# Editing a nanobody against a SUKH-3 immunity protein

An isoleucine on a helix of the SUKH-3 immunity protein, part of a toxin-antitoxin system, is the most distinctive residue of this site: framework and loop side chains of the starting nanobody gather around it. The structures and every change in binding described here are computed, and none is measured.

The target sequence is: MSRLAQHLARIDVLRVRAFPHQRTEEADVVSGPGYHLAELARSEGFWGDDGTARAGLGEEYEAECGALSTLLSARWGEPQLLGMGGALIRGTEGEEIPEPWRELSGTTPYVELWRAEERWIAVAVTQRGPELPLQLLAAVTVNDPP

The starting nanobody is: EVQLVESGGGLVQPGGSLTLSCAASGSTTPFRLMAWYRQAPGKKRELVAGIDVSGYAFYMDSVKGRFTISRDNAKNSVYLQMNSLRAEDTAVYYCAAVEVAPSGSRKLYWGQGTLVTVSS

Structure prediction before any mutation:
């Protein structure tokens, strides 16, 4: 099964999976009330990198995200581009921001967002710090974007 | 230590324009998010506009189309171009910056403020 087909299969499982009452972690999925947040792919870190490895892998991850976005768009229509800056600053001031939006707001400037029946689907290429791994994340949630 | 220093405040007539600047010192990397807040006498401080490290900007409704936020990551600075100013824009304007640690921990830094007065 191709990587892209595996990503879609993961999202399809999460679209129908019940949400736990408490935060739980599986190998590559964090779940909680109203949400699942899956790591579809992860790079190596960039320790000692002069920027070359990060730039190359960044392009690969953005291309993979774009391919996934195309397939999701074929099913659910064109995505909304949702900026995360508002959630970030509101959350930092102490407003309670529901997951997965709180986590996403700290790791990416924006997400691509679809409404899939009763659930939101969001995808993004994220990174917690310049020497830390890139991630391709997918969120499936009933929690409205903040 | 991180310090944010605003400049550019002053007295301006209604319909006029003003540019606010804020320079950050004490940080070696661009902040994840920089923003402008304002506080009018007797009111709570409110978010006016924000701009993330990638240049994606957002605004409160009452200033959309009149104010433009921008940033220069190399100088670790943020700017607010205010056009078509109104009396209700009179406030102390505060620069703010958000730092996000790899752990997910967030910290918000504040400047000391610059006064903007819009009056005939």
């Amino acid at each position: 099964m191709s990587r892209l087909a595996q990503h879609l299969a993961r999202i399809d499982v999460l679209r129908v999976r019940a949400f736990p009452h408490q935060r739980t972690e599986e190998a590559d999925v964090v779940s909680g009330p109203g949400y699942h947040l899956a790591e579809l792919a992860r790079s190596e870190g960039f320790w000692g990198d002069d920027g070359t490895a990060r730039a190359g892998l960044g392009e690969e991850y953005e291309a993979e995200c774009g391919a996934l976005s195309t397939l999701l768009s074929a099913r659910w229509g064109e995505p909304q581009l949702l900026g995360m800056g508002g959630a970030l600053i509101r959350g930092t001031e102490g407003e309670e921001i529901p997951e997965p939006w709180r986590e996403l707001s700290g790791t990416t400037p924006y997400v691509e967002l679809w409404r899939a029946e009763e659930r939101w689907i969001a995808v993004a290429v994220t990174q917690r710090g310049p020497e830390l791994p890139l991630q391709l994340l997918a969120a499936v949630t009933v929690n409205d974007p903040p | 230590e991180v310090q944010l220093v605003e400049s550019g405040g002053g007295l301006v007539q209604p319909g006029g324009s003003l540019t606010l600047s804020c320079a950050a010192s004490g940080s070696t990397t661009p902040f994840r998010l920089m923003a402008w807040y304002r506080q009018a006498p007797g009111k709570k401080r409110e978010l006016v506009a924000g701009i993330d490290v990638s240049g994606y900007a957002f605004y409160m409704d009452s200033v959309k189309g009149r104010f433009t936020i921008s940033r220069d990551n190399a100088k670790n600075s943020v700017y607010l171009q205010m056009n078509s100013l109104r009396a209700e824009d009179t406030a102390v304007y505060y620069c703010a910056a958000v730092e996000v640690a790899p752990s997910g921990s967030r910290k918000l830094y504040w400047g000391q403020g610059t006064l903007v007065t819009v009056s005939s």

Numbering runs sequentially along each chain, without an antibody scheme. The isoleucine is target I89, met by binder L33, Y37, L47, V98 and L108. Each round edits the running best, initially the starting nanobody.

Round 1. R32S, Y56W and R106W alter all three CDRs. Binder R32 touches target L88 and hydrogen-bonds to the G106 backbone, binder Y56 rests on target G83, and binder R106 lies against target L88 and T92 while bonding to the R102 backbone. The combination is predicted to be strongly deleterious. No reliable pose emerges, so the loss cannot be assigned to one edit.

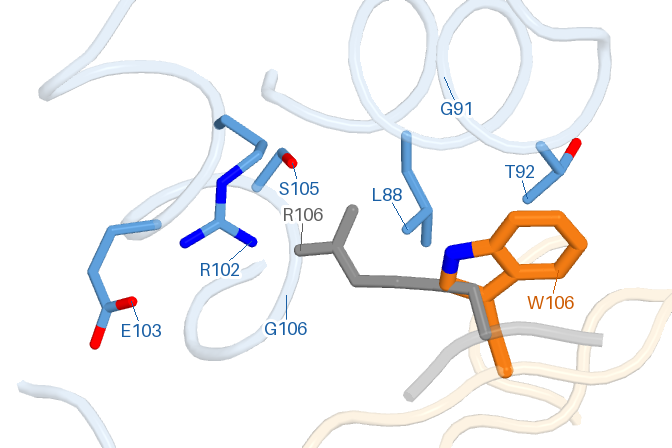
R106W is shown near target L88, T92 and R102, with the old side chain gray, the new one orange and target residues blue. Throughout, dashed lines are the polar contacts of just the one model drawn; some don't hold up in repeat predictions, and the text doesn't count them.

Round 2. R32Y alone replaces the CDR1 arginine that contacts target L88 and the G106 backbone. Predicted binding is weaker, and the starting design stays. The tyrosine touches target L88 and G106 and hydrogen-bonds to the T108 backbone, which in this background apparently does not compensate for the arginine.

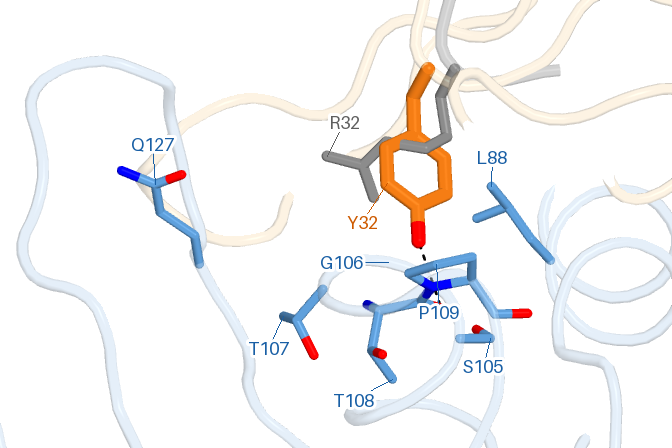
R32Y is shown beside target L88, G106 and T108.

Round 3. F31P, V98I and K107T come together. Binder F31 has no steady contact, V98 rests on target L88 and I89, and K107 grazes target T92. The set is predicted to be beneficial and is carried forward. Binder I98 now also reaches target T92, F58 gains target I89 as Y37 loses it, and R106 bonds to target S105. The larger aliphatic side chain may fit the helix more fully, although its effect is not isolated.

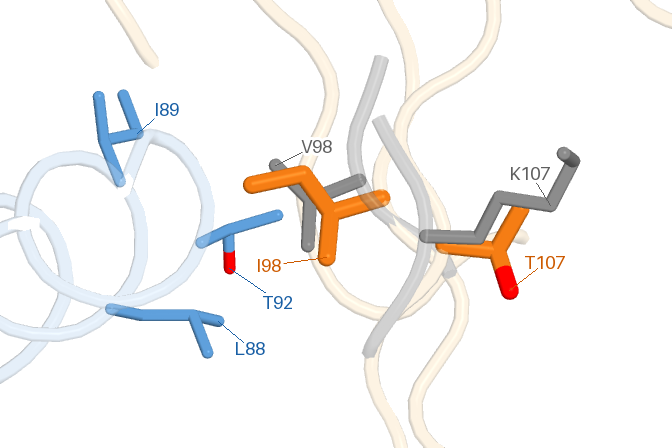
V98I and K107T are shown with target L88, I89 and T92.

Round 4. D52H changes a CDR2 aspartate lying against target P109. Predicted binding is stronger, and the edit joins the running best. The histidine keeps that contact, binder Y56 also gains P109, and binder R32 adds a hydrogen bond to the target R128 backbone. A largely neutral ring plausibly suits the nonpolar proline better than a carboxylate does.

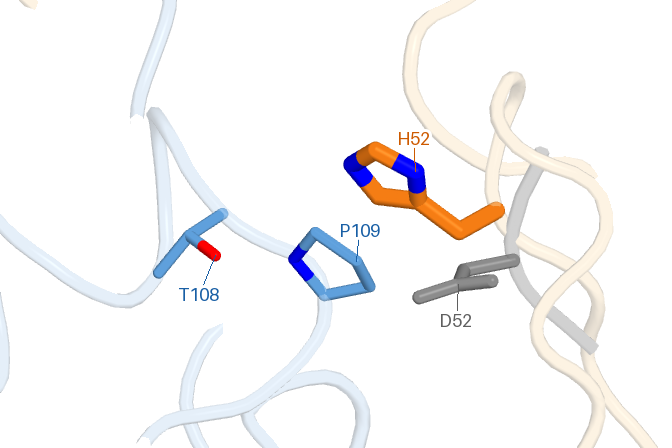
D52H is shown beside target T108 and P109.

Round 5. Y56D, R106W and T107N are combined. Binder Y56 covers target G83, P109 and Y110; binder R106 touches target L88, T92 and R102, bonding to S105 and the R102 backbone; binder T107 brushes target T92. Predicted binding is much weaker. The complex cannot be modelled confidently, and losing the aromatic ring or the arginine's bonds could each contribute.

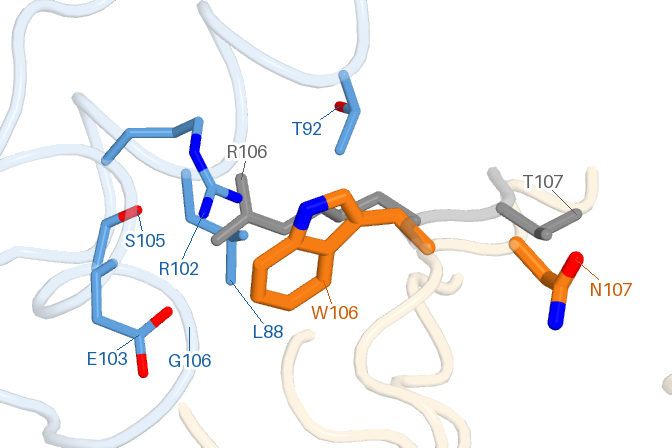
R106W and T107N are shown near target L88, T92, R102 and S105.

Round 6. T29V swaps a hydroxyl for a methyl on a CDR1 residue touching target P130. The edit is predicted to be neutral and is not kept. Valine only skims the proline, suggesting that this contact matters little.

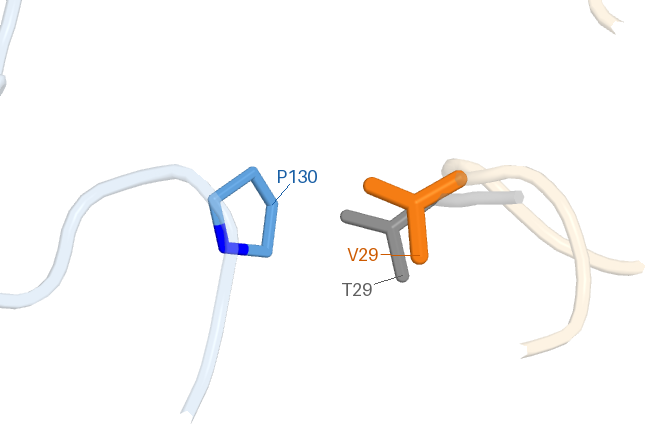
T29V is shown beside target P130.

Round 7. R32Q, P102Y and L108N span CDR1 and CDR3. Binder R32 bonds to the target backbone at G106 and R128, P102 rests on target L132, and L108 lightly touches target T92 and E93. Together they are predicted to be strongly deleterious. The glutamine keeps only the G106 bond, the tyrosine shifts to target G129 and P130 and bonds to E131, and the asparagine grazes T92. These contacts may not repay those lost at R128 and L132, but the edits cannot be separated.

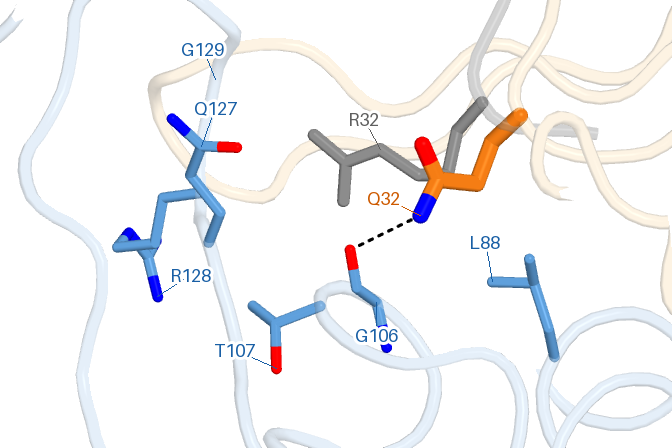
R32Q is shown with target L88, G106 and R128.

Round 8. R106A truncates the CDR3 arginine that spans target L88, T92, R102 and S105. Predicted binding becomes far weaker. Alanine retains only T92. The arginine's reach and hydrogen bonds therefore seem to outweigh any repulsion from the similarly charged target R102.

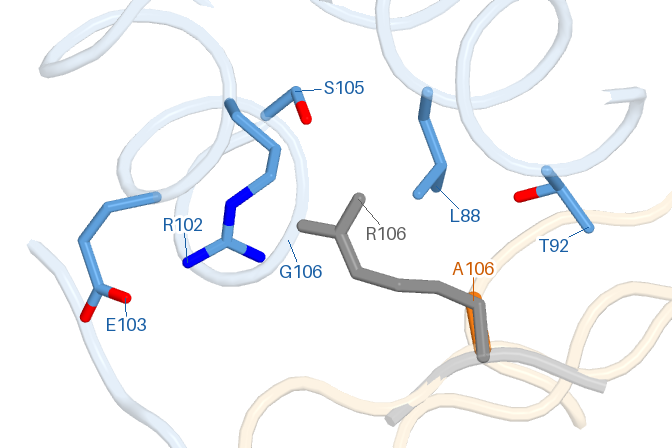
R106A is shown among target L88, T92, R102 and S105.

Round 9. H52A, F58Y and T107S are tried together. Binder H52 touches target P109, F58 lies on target G85 and I89, and binder T107 just reaches target T92. The predicted effect is strongly deleterious. No dependable pose is available to show whether the missing histidine ring, the added tyrosine hydroxyl or the serine is responsible.

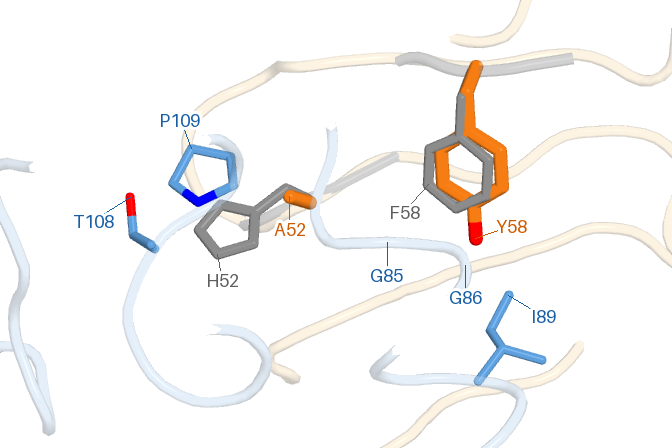
F58Y and H52A are overlaid on the earlier design's pose near target G85, I89 and P109.

Round 10. R32Y returns, now replacing an arginine bonded to the target backbone at G106 and R128. It is predicted to be beneficial and enters the running best. As in round 2, tyrosine touches target L88 and G106 and bonds to the T108 backbone; binder Y56 meanwhile loses target G83. The tyrosine's contacts do not explain the reversal, which presumably depends on edits retained in rounds 3 and 4.

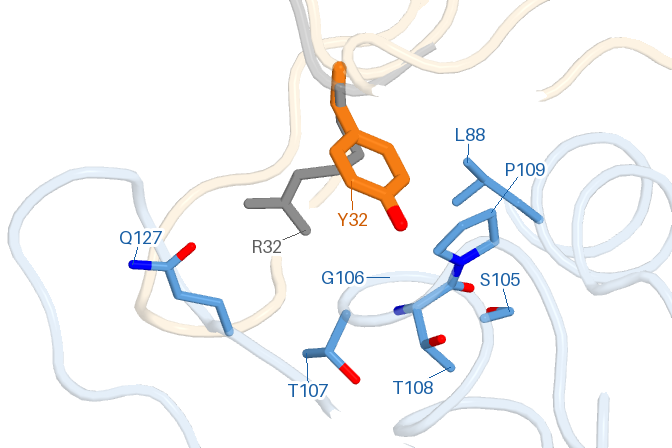
R32Y is shown with target L88, G106, T108 and P109.

Round 11. S105E places an acid at a binder CDR3 position with no steady target contact. Predicted binding is essentially unchanged, so serine stays. Binder R106 picks up a bond to the target's own S105, but the glutamate finds no partner and probably faces solvent.

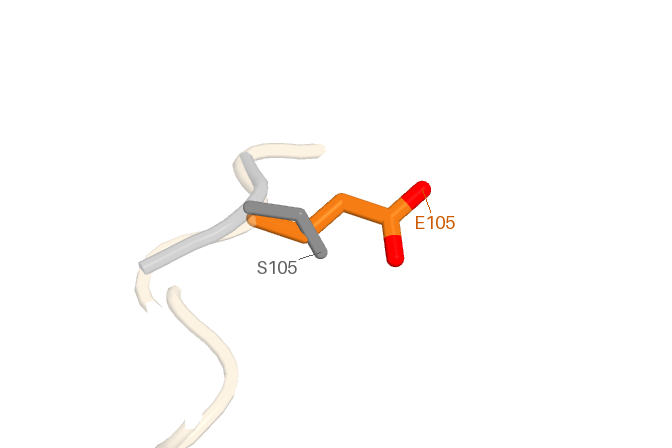
S105E is shown with no target residue close enough to draw.

Round 12. H52L exchanges the ring on target P109 for a branched aliphatic group. The edit is predicted to be deleterious. Leucine still touches P109, and binder Y37, Y56 and V100 gain packing against target E93, G83 and L88, respectively. These gains leave the decline unexplained, though histidine's flat shape or polarity may matter.

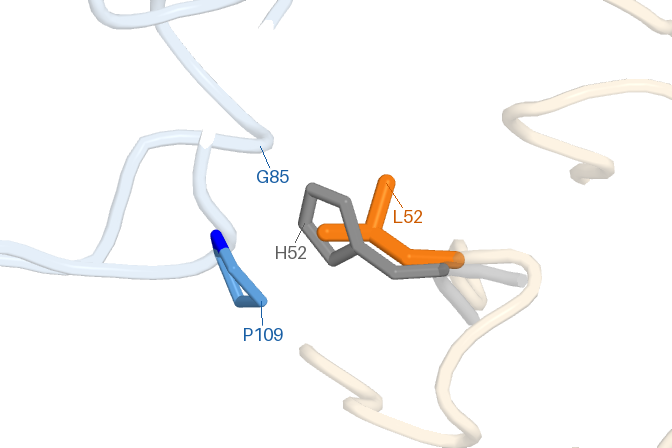
H52L is shown near target G85 and P109.

Round 13. F58L replaces the CDR2 phenylalanine covering target G85 and I89. Much weaker binding is predicted. Leucine touches the same residues, and binder Y32 even adds bonds to the target backbone at G106 and T107. Because glycine leaves the helix backbone exposed, a broad, flat ring may cover it more closely than leucine can.

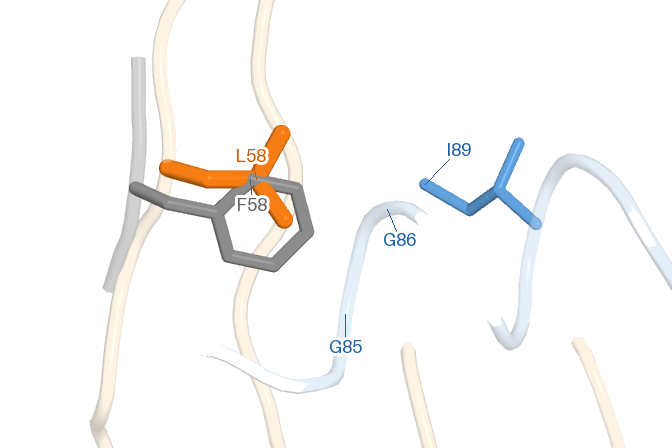
F58L is shown against target G85, G86 and I89.

Round 14. S103E changes a CDR3 serine in marginal contact with target R128. The predicted effect is neutral, and the running best stands. The glutamate makes no steady contact, so the nearby positive charge apparently yields no lasting salt bridge.

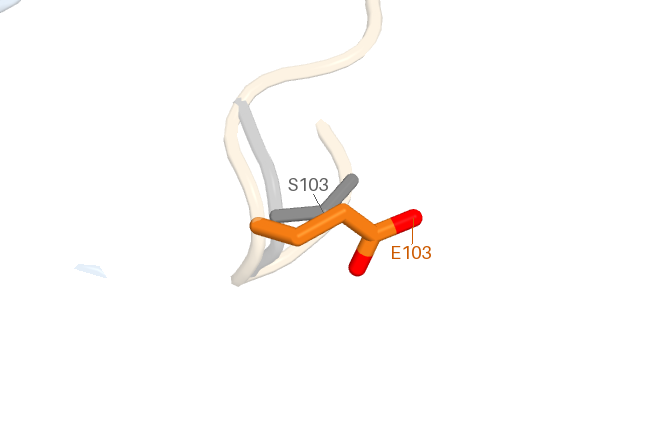
S103E is shown without target residues, none being near enough to draw.

Round 15. I98W, V100Y and L108S reshape CDR3. Binder I98 sits against target L88, I89 and T92, V100 meets target G106, and L108 skims target T92 and E93. Predicted binding falls sharply. The pose is uncertain; the bulky aromatics may crowd the helices, although the lost leucine could also contribute.

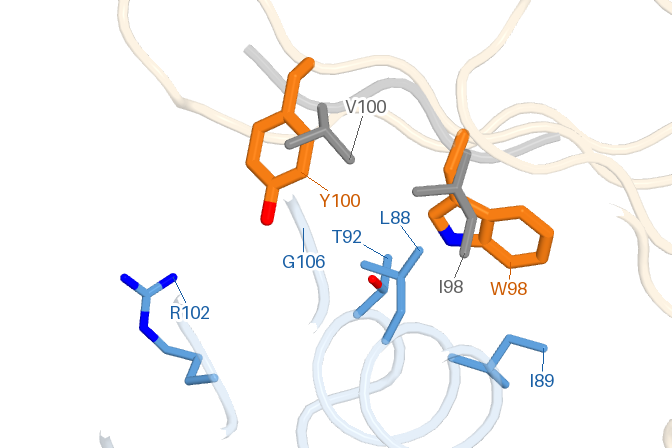
V100Y and I98W are overlaid on the earlier design's pose beside target L88, I89, T92 and G106.

Round 16. H52R substitutes a long, charged side chain for the histidine on target P109. It is predicted to be strongly deleterious, and no trustworthy pose results. Arginine may be too large here, and its charge, like aspartate's, may be costly to bury against proline.

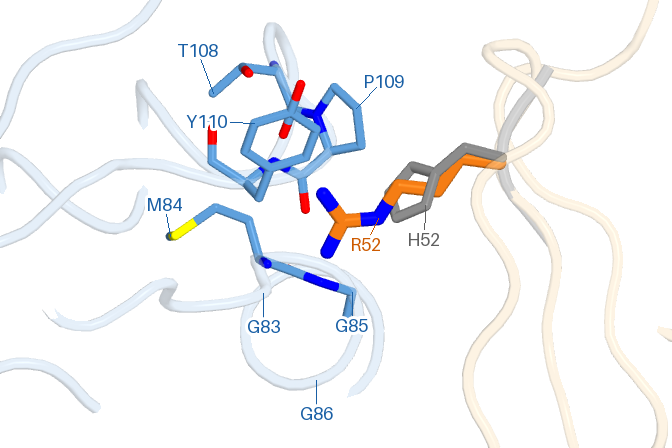
H52R is overlaid on the earlier design's pose near target G85, P109 and Y110.

The overall best is the design from round 10, carrying F31P, R32Y, D52H, V98I and K107T. Its interface is confidently modelled, and its predicted binding is far stronger than that of the starting nanobody.

Its sequence is: EVQLVESGGGLVQPGGSLTLSCAASGSTTPPYLMAWYRQAPGKKRELVAGIHVSGYAFYMDSVKGRFTISRDNAKNSVYLQMNSLRAEDTAVYYCAAIEVAPSGSRTLYWGQGTLVTVSS

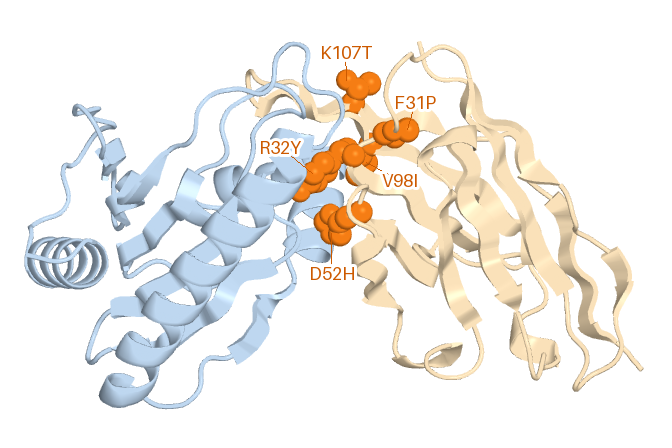
The final complex is shown with the target pale blue, the binder pale orange and the side chains that differ from the start as orange spheres.

The predictions favor a binder that covers target G85, L88, I89 and T92 with nonpolar side chains: aliphatic ones at binder positions 33, 47 and 98, and phenylalanine at 58. They favor histidine at 52 against target P109, accompanied by binder Y56, and arginine at 106 reaching the target R102 backbone. Tyrosine at 32, bonded to the target T108 backbone, is favored only in the edited background. Binder Y37 bonds to target E93, V100 meets target G106, and P102 engages target R128 and L132, though none is tested alone.

The predictions disfavor alanine at binder position 106, leucine at 58, and leucine or arginine at 52. Large aromatics at 98 and 100 are suspect, but only on the evidence of a combined edit. Valine at 29 and glutamate at 103 or 105, on the binder's periphery, bring no predicted gain.